# Reading the Interface of a Minibinder and a DUF6194 Protein

A phenylalanine sat in the middle of this binding site, on a target strand flanked by a loop on one side and helices on the other. The target was a DUF6194 domain-containing protein from Micromonospora, and its partner was an 83-residue minibinder.

Target sequence: MPGFDETSQLDRPGVFRLNLDLGRAEFERLFRFPPKDFEEHRDEFDFARLDTVVPHPGYALYGFGSIVMPGPQMLPEIDRLLAIAHARAVDRHERASHQAADQQC

Starting binder: MIKEKEGYLEVDLIGEDGSRATITFDKKEKKLTIILNSAFLEINLSDPAEGLKTLKEIIKMIFKRFPDEFKEEFELVLKLIDE

Predicted starting complex, target first:
């Protein structure tokens, strides 16, 4: 089969999915349960629905959210969520750099 | 590091600040994937429609957080979307 996810029906022509590392705090704020509980709540979501922030069907355990075909009105929220995900990545990088420096000193 | 085969392109970028991006394009499937430290995009470019403008805006939001050294790769992504 083509390499497109079937759970979100990404084989529809012109469709895209944005996936974001939200972390536990923002994931729980958005969905009202922690990432570890996702499988208990899986049936509450339509992962093929457009323009809707949902847990990522495969990576929710790790705090990922997902949006299929967000509309232009969602751009400010996407900018906010990207900033959250970016800050988490920066924090991980800074900790890894600190640990490497400690080992060499 | 850039790898290219007929119908498939992979670009792997590592910036001095630790930012990373992997861009893959499968020309046969018309699948564009952008993988970053904190996010990823999965794009079906077969017969793209009304979502292209919003997609380009999202890509611009993402890439302005990356160093200027990724500029050529950013322009490649936008060109692939237009094709």
């Amino acid at each position: 089969m083509p390499g497109f996810d079937e759970t979100s029906q990404l084989d529809r022509p012109g469709v895209f999915r944005l996936n974001l590392d939200l972390g536990r705090a923002e994931f729980e704020r958005l969905f009202r349960f922690p990432p570890k509980d996702f499988e208990e709540h899986r049936d509450e979501f339509d992962f093929a629905r457009l323009d809707t922030v949902v847990p990522h069907p495969g990576y929710a355990l790790y705090g990922f959210g997902s949006i299929v075909m967000p509309g232009p009105q969602m751009l400010p929220e996407i900018d906010r969520l990207l900033a959250i995900a970016h800050a988490r990545a920066v924090d991980r990088h800074e900790r890894a750099s600190h640990q490497a420096a400690d080992q060499q000193c | 590091m850039i790898k290219e085969k007929e119908g498939y392109l992979e670009v792997d970028l590592i910036g001095e600040d630790g930012s990373r991006a992997t861009i893959t394009f499968d020309k046969k499937e018309k699948k564009l994937t952008i993988i970053l430290n904190s996010a990823f995009l999965e794009i079906n470019l077969s017969d793209p429609a009304e979502g292209l403008k919003t997609l380009k805006e999202i890509i611009k939001m993402i890439f302005k957080r990356f160093p200027d050294e990724f500029k050529e790769e950013f322009e490649l992504v936008l060109k692939l979307i237009d094709e």

Binder strand 5 paired with the target strand carrying that phenylalanine, Phe16, while binder helix 1 covered the ring and the target's Leu75, Ile78 and Leu82. The structures and binding effects, however plausible, were computed and not measured. Each variant was built on the best design so far, which we'll call the template.

## The rim of the site

With K31R and L55Q, the modelled complex seemed more loosely bound, and the template stayed. Binder Lys31 had touched the target's Gly3 and Phe4, whereas arginine found no steady partner. Binder Gln55 still met target Phe16, but a polar amide probably suited that ring less well than leucine had.

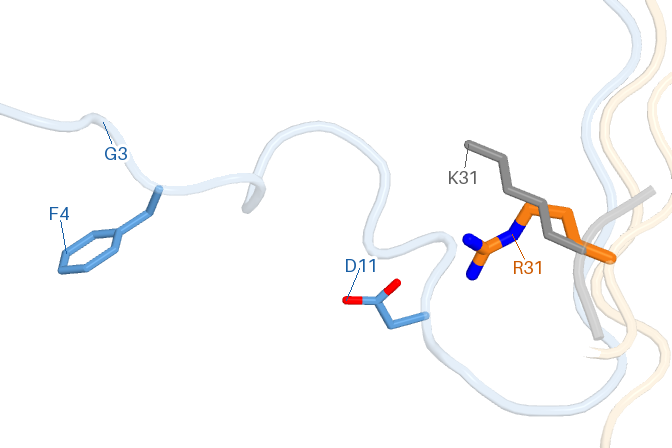
K31R near target Gly3, Phe4 and Asp11, with the old side chain gray, the new one orange and target residues blue. Dashes in these pictures mark polar contacts in a single prediction; the text follows the consensus of the predictions, so the two can differ.

When the binder carried S38T and M61Q, its predicted affinity rose, and both substitutions entered the template. In the loop before strand 5, Thr38 gave up serine's backbone hydrogen bond to target Asp21 and lay against target Ala85 and His86. On helix 1, Gln61 traded some of methionine's packing for hydrogen bonds to the target backbone at Leu75 and Asp79. Either change could have supplied the gain.

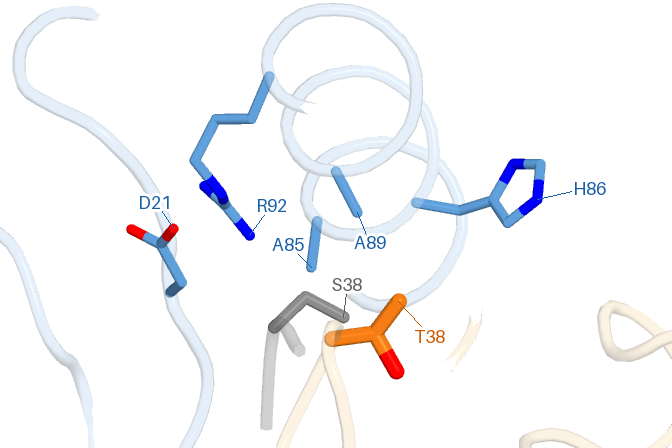
S38T beside target Asp21, Ala85, His86 and Arg92.

Where K31R and E57A were made, computed affinity dropped sharply. Binder residue 31 left target Phe4 for a salt bridge with Asp11, while Ala57 still touched target Leu75. Elsewhere, hydrogen bonds to the target's Arg92 and His93 disappeared, perhaps outweighing the new charge pair.

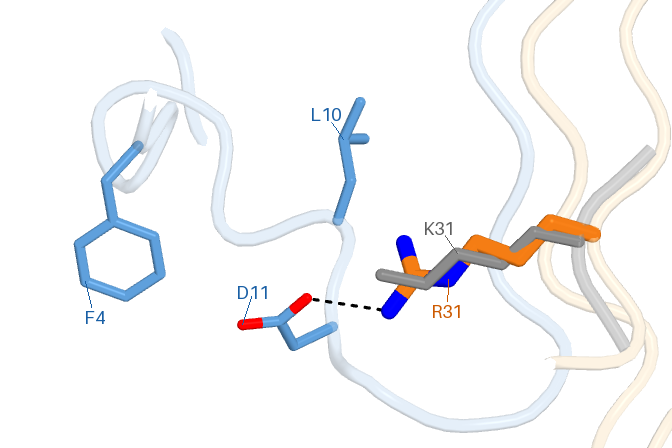
K31R with target Phe4, Leu10 and Asp11.

The predicted binding call for K31R with P48L was a loss. Binder Leu48 reached target Gly14 from a loop where proline had made no lasting contact. However, Arg31 let go of target Phe4, and binder Asn44 lost its hydrogen bond to the backbone of target Leu10.

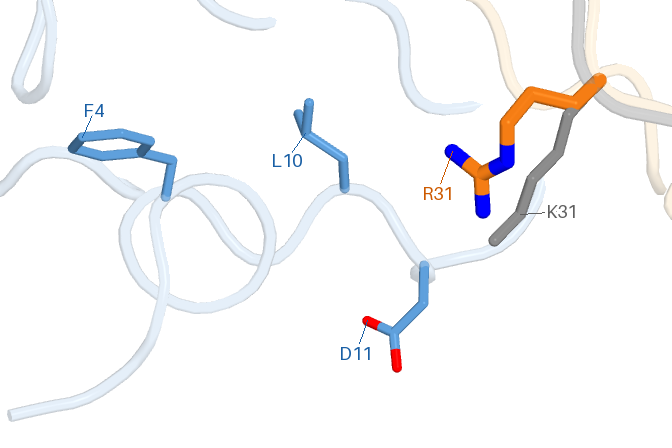
K31R near the target's Phe4, Leu10 and Asp11.

## Helix 1 and the paired strand

The computed outcome of K31S, I58F and Q61R was a large loss. Binder Ser31 no longer reached target Phe4, although the bulkier Phe58 stayed on the hydrophobic patch around target Phe16 and Ile78. Arg61 lost glutamine's hydrogen bonds and formed no salt bridge with neighbouring target Asp79, a reminder that nearby opposite charges need not pair.

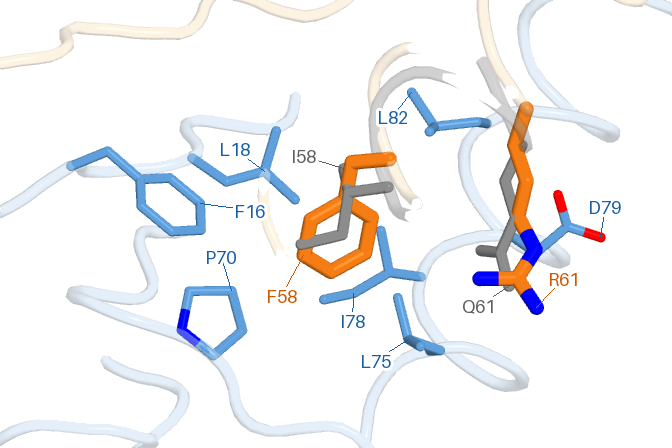
I58F and Q61R among target Phe16, Leu75, Ile78 and Asp79.

With N44H and R65F, the modelled complex seemed far more loosely bound. Binder Asn44 had hydrogen-bonded to the target backbone at Leu10, Asp11 and Arg12, and histidine's ring reproduced none of those bonds. Phe65 stayed against target Leu82 and His86 but could not replace arginine's salt bridge to Asp79. Both substitutions removed polar anchors, so both may have contributed.

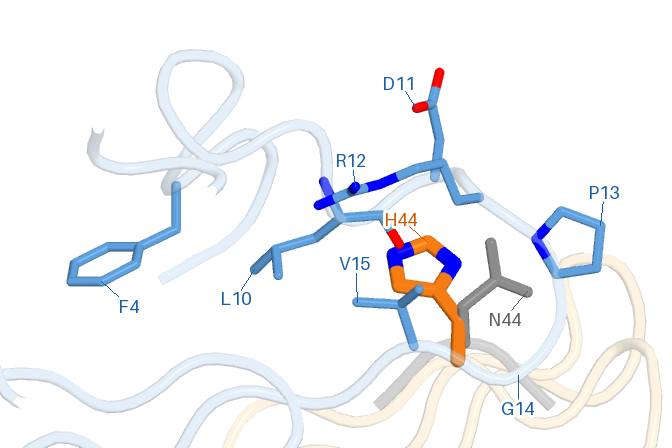
N44H beside the target stretch from Leu10 to Val15.

When the binder carried L32V and E42F, its expected affinity fell steeply. Binder Leu32 had only grazed target Phe4, making position 42 the likelier cause. Glutamate there had made a salt bridge to target Arg17 and hydrogen bonds to Asn19 and Gly3. Phenylalanine preserved the backbone pairing, but its ring could serve none of those polar partners.

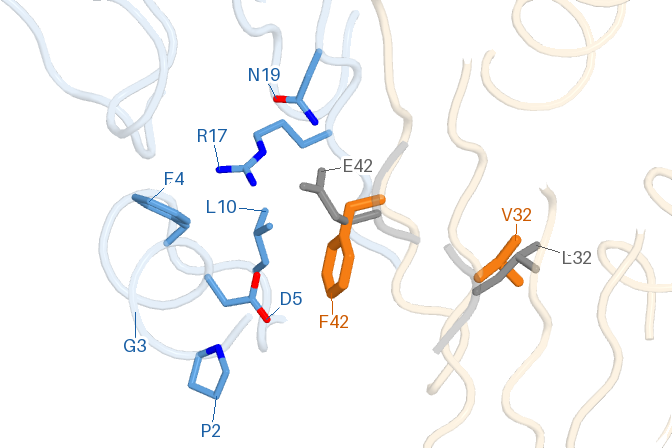
E42F and L32V with target Phe4, Leu10, Arg17 and Asn19.

Where F40M and D47F were made, predicted affinity slid a long way. Binder Met40 stayed paired with target Asn19 but lost the ring's contacts with Pro2, His56 and Phe64. Phe47 settled on target Pro13, replacing a charged loop residue with a large hydrophobic one. The contacts did not reveal which change cost more.

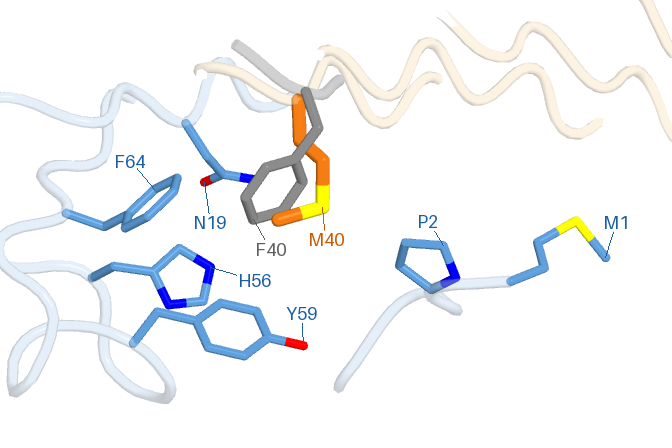
F40M beside target Asn19, His56, Tyr59 and Phe64.

The computed call for D17V, N44Q and E57D was a heavy loss. Binder Gln44 kept the strand pairing but lost the hydrogen bonds to target Leu10, Asp11 and Arg12, as histidine had. One extra methylene apparently put the amide out of position. Val17 also dropped a backbone bond to target His93, while Asp57 remained on target Leu75.

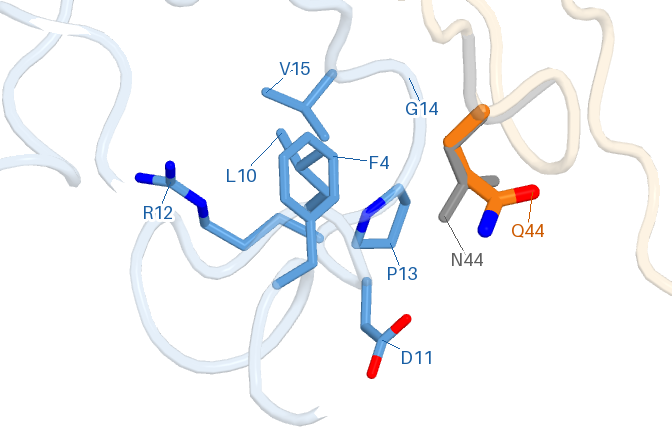
N44Q with target Leu10, Asp11, Arg12 and Pro13.

For predicted engagement of the target, G18M, A39F and E42I brought a large decline. Binder Met18 gained packing on target His93, and Phe39 on target Leu20, Leu82 and Ala85. But Ile42 gave up glutamate's side-chain bonds to target Arg17 and Asn19, and hydrogen bonds to Arg92 and His93 went too. Added hydrophobic contact seemed a poor trade for these.

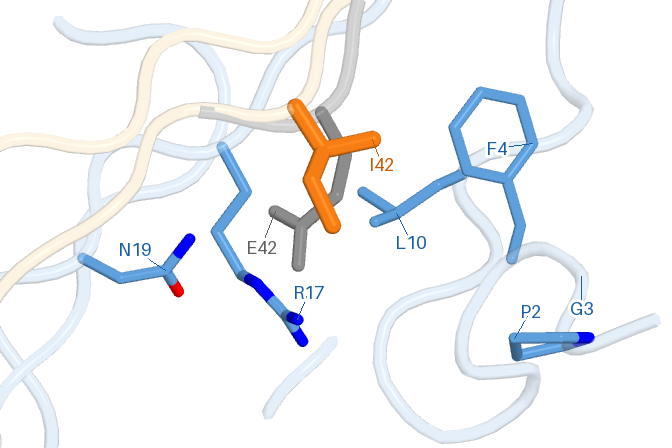
E42I near target Leu10, Arg17 and Asn19.

## Strand 5 and the surrounding loops

With A39D, S46K and I62M, the modelled complex seemed more tightly bound, and this variant became the template. Alanine and serine had merely brushed the target. Now binder Asp39 hydrogen-bonded to the backbone of target Asp21, and the backbone of Lys46 paired with target Gly14, plausibly securing both ends of strand 5. Met62 kept isoleucine's contact with target Leu82 and also reached Leu18. No substitution could be credited alone.

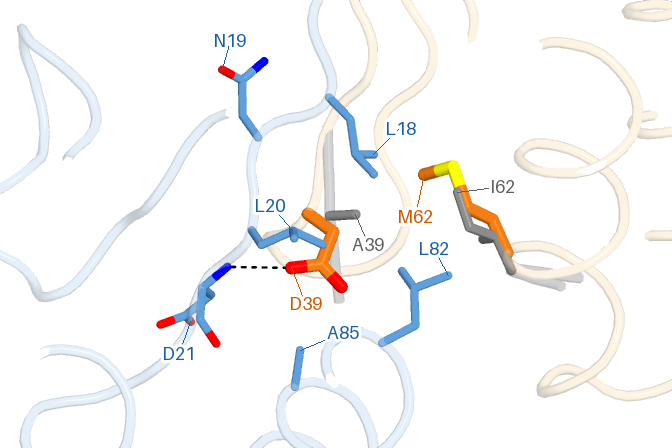
A39D and I62M with target Leu18, Leu20, Asp21 and Leu82.

When the binder carried E42D, I43V and E57Q, its predicted affinity held about steady, and the template stayed. Binder Asp42 kept the salt bridge to target Arg17 and the hydrogen bond to Asn19. Val43 still met target Phe16, and Gln57 target Leu75. Set beside phenylalanine and isoleucine, aspartate suggested that the carboxylate at 42 mattered more than its reach.

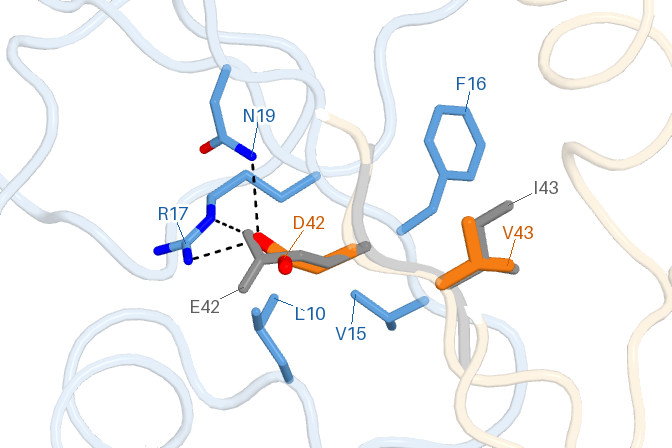
E42D and I43V along target Phe16, Arg17 and Asn19.

Where F40R, K46R and F66Y were made, computed affinity was roughly preserved, and none was adopted. Binder Arg40 kept its backbone bonds to target Asn19 but lost the packing on Tyr59 and Phe64. Arg46 behaved like lysine, and Tyr66 gained a hydrogen bond to target His86. Either the ring at 40 was dispensable or the other changes compensated.

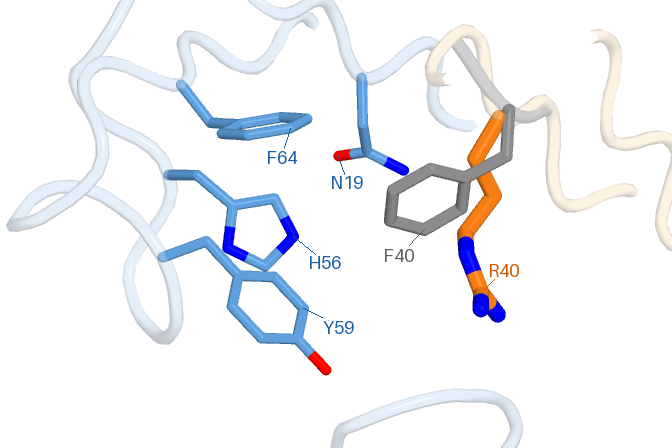
F40R near target Asn19, Tyr59 and Phe64.

The predicted call for D17N with K31R was essentially no change, leaving the template in place. Neither new residue held the target steadily, although binder Lys31 had contacted target Gly3 and Phe4. Those contacts looked expendable here, so the earlier losses with K31R may have owed more to its companions, or to the different templates.

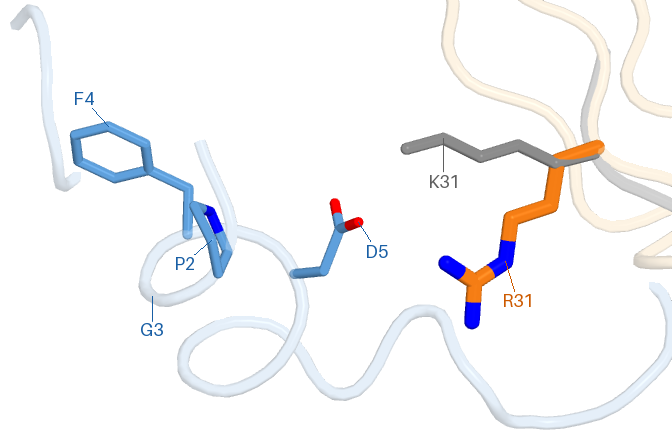
K31R beside target Pro2, Gly3, Phe4 and Asp5.

The modelled outcome of N37R and K46W was a severe loss of engagement. Binder Arg37 lost asparagine's contact with target Ala89, and Trp46 lay on target Leu10 and Asp11 instead of Pro13. The whole binder shifted, and its Thr38 parted from target Asp21. Extra bulk at either end of the strand may have forced the move.

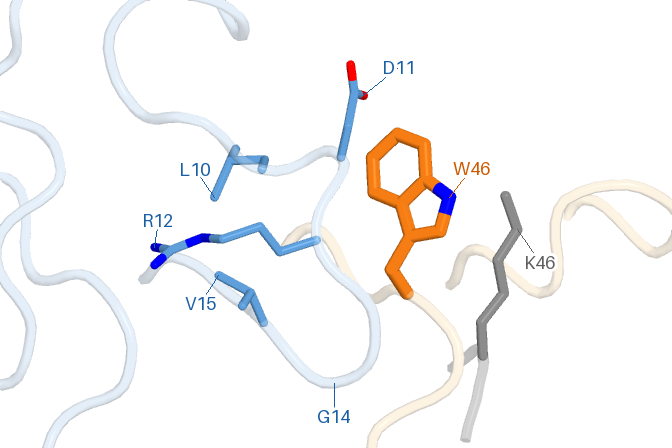
K46W near target Leu10, Asp11 and Gly14, with the old binder laid onto the new pose.

With F66L and I81V, the computed complex seemed more tightly bound, and both were kept. Binder Phe66 had only skimmed target His86, and neither Leu66 nor Val81, on helix 2, made a lasting contact. A hydrogen bond appeared between the backbone of binder Gly18 and target His93, but the contacts offered no direct explanation for the gain.

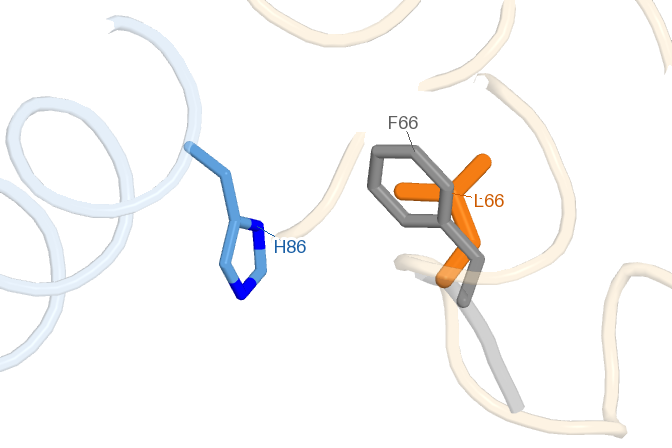
F66L near target His86.

## The whole interface

That variant was the best overall, with far better predicted binding than the start. It carried S38T, A39D, S46K, Q61 from M61Q, I62M, F66L and I81V.

Final binder: MIKEKEGYLEVDLIGEDGSRATITFDKKEKKLTIILNTDFLEINLKDPAEGLKTLKEIIKQMFKRLPDEFKEEFELVLKLVDE

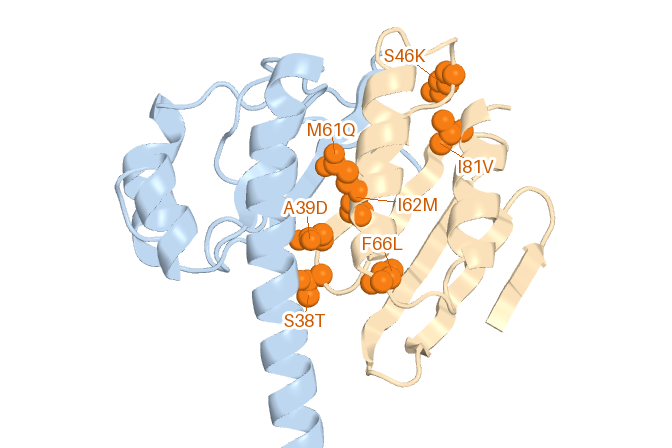
The final complex, with the target pale blue, the binder pale orange and side chains that differ from the start as orange spheres.

So what did this target want? The predictions favored a binder strand paired with the target from Gly14 to Asn19, with an acid at binder position 42 facing target Arg17 and an asparagine at 44 gripping the target's loop backbone. Hydrophobic side chains at binder positions 41, 43, 55, 58 and 62 covered the patch around target Phe16 and Leu18, and binder Arg65 paired with target Asp79.

Small polar residues at binder positions 38 and 39, glutamine at 61 and lysine at 46 accompanied gains, while positions 31 and 40 tolerated arginine in some combinations. Although substitutions were never tested singly, the predictions argued against hydrophobic residues at 42, larger residues at 44, losing the charge at 65, and adding bulk at both ends of the paired strand.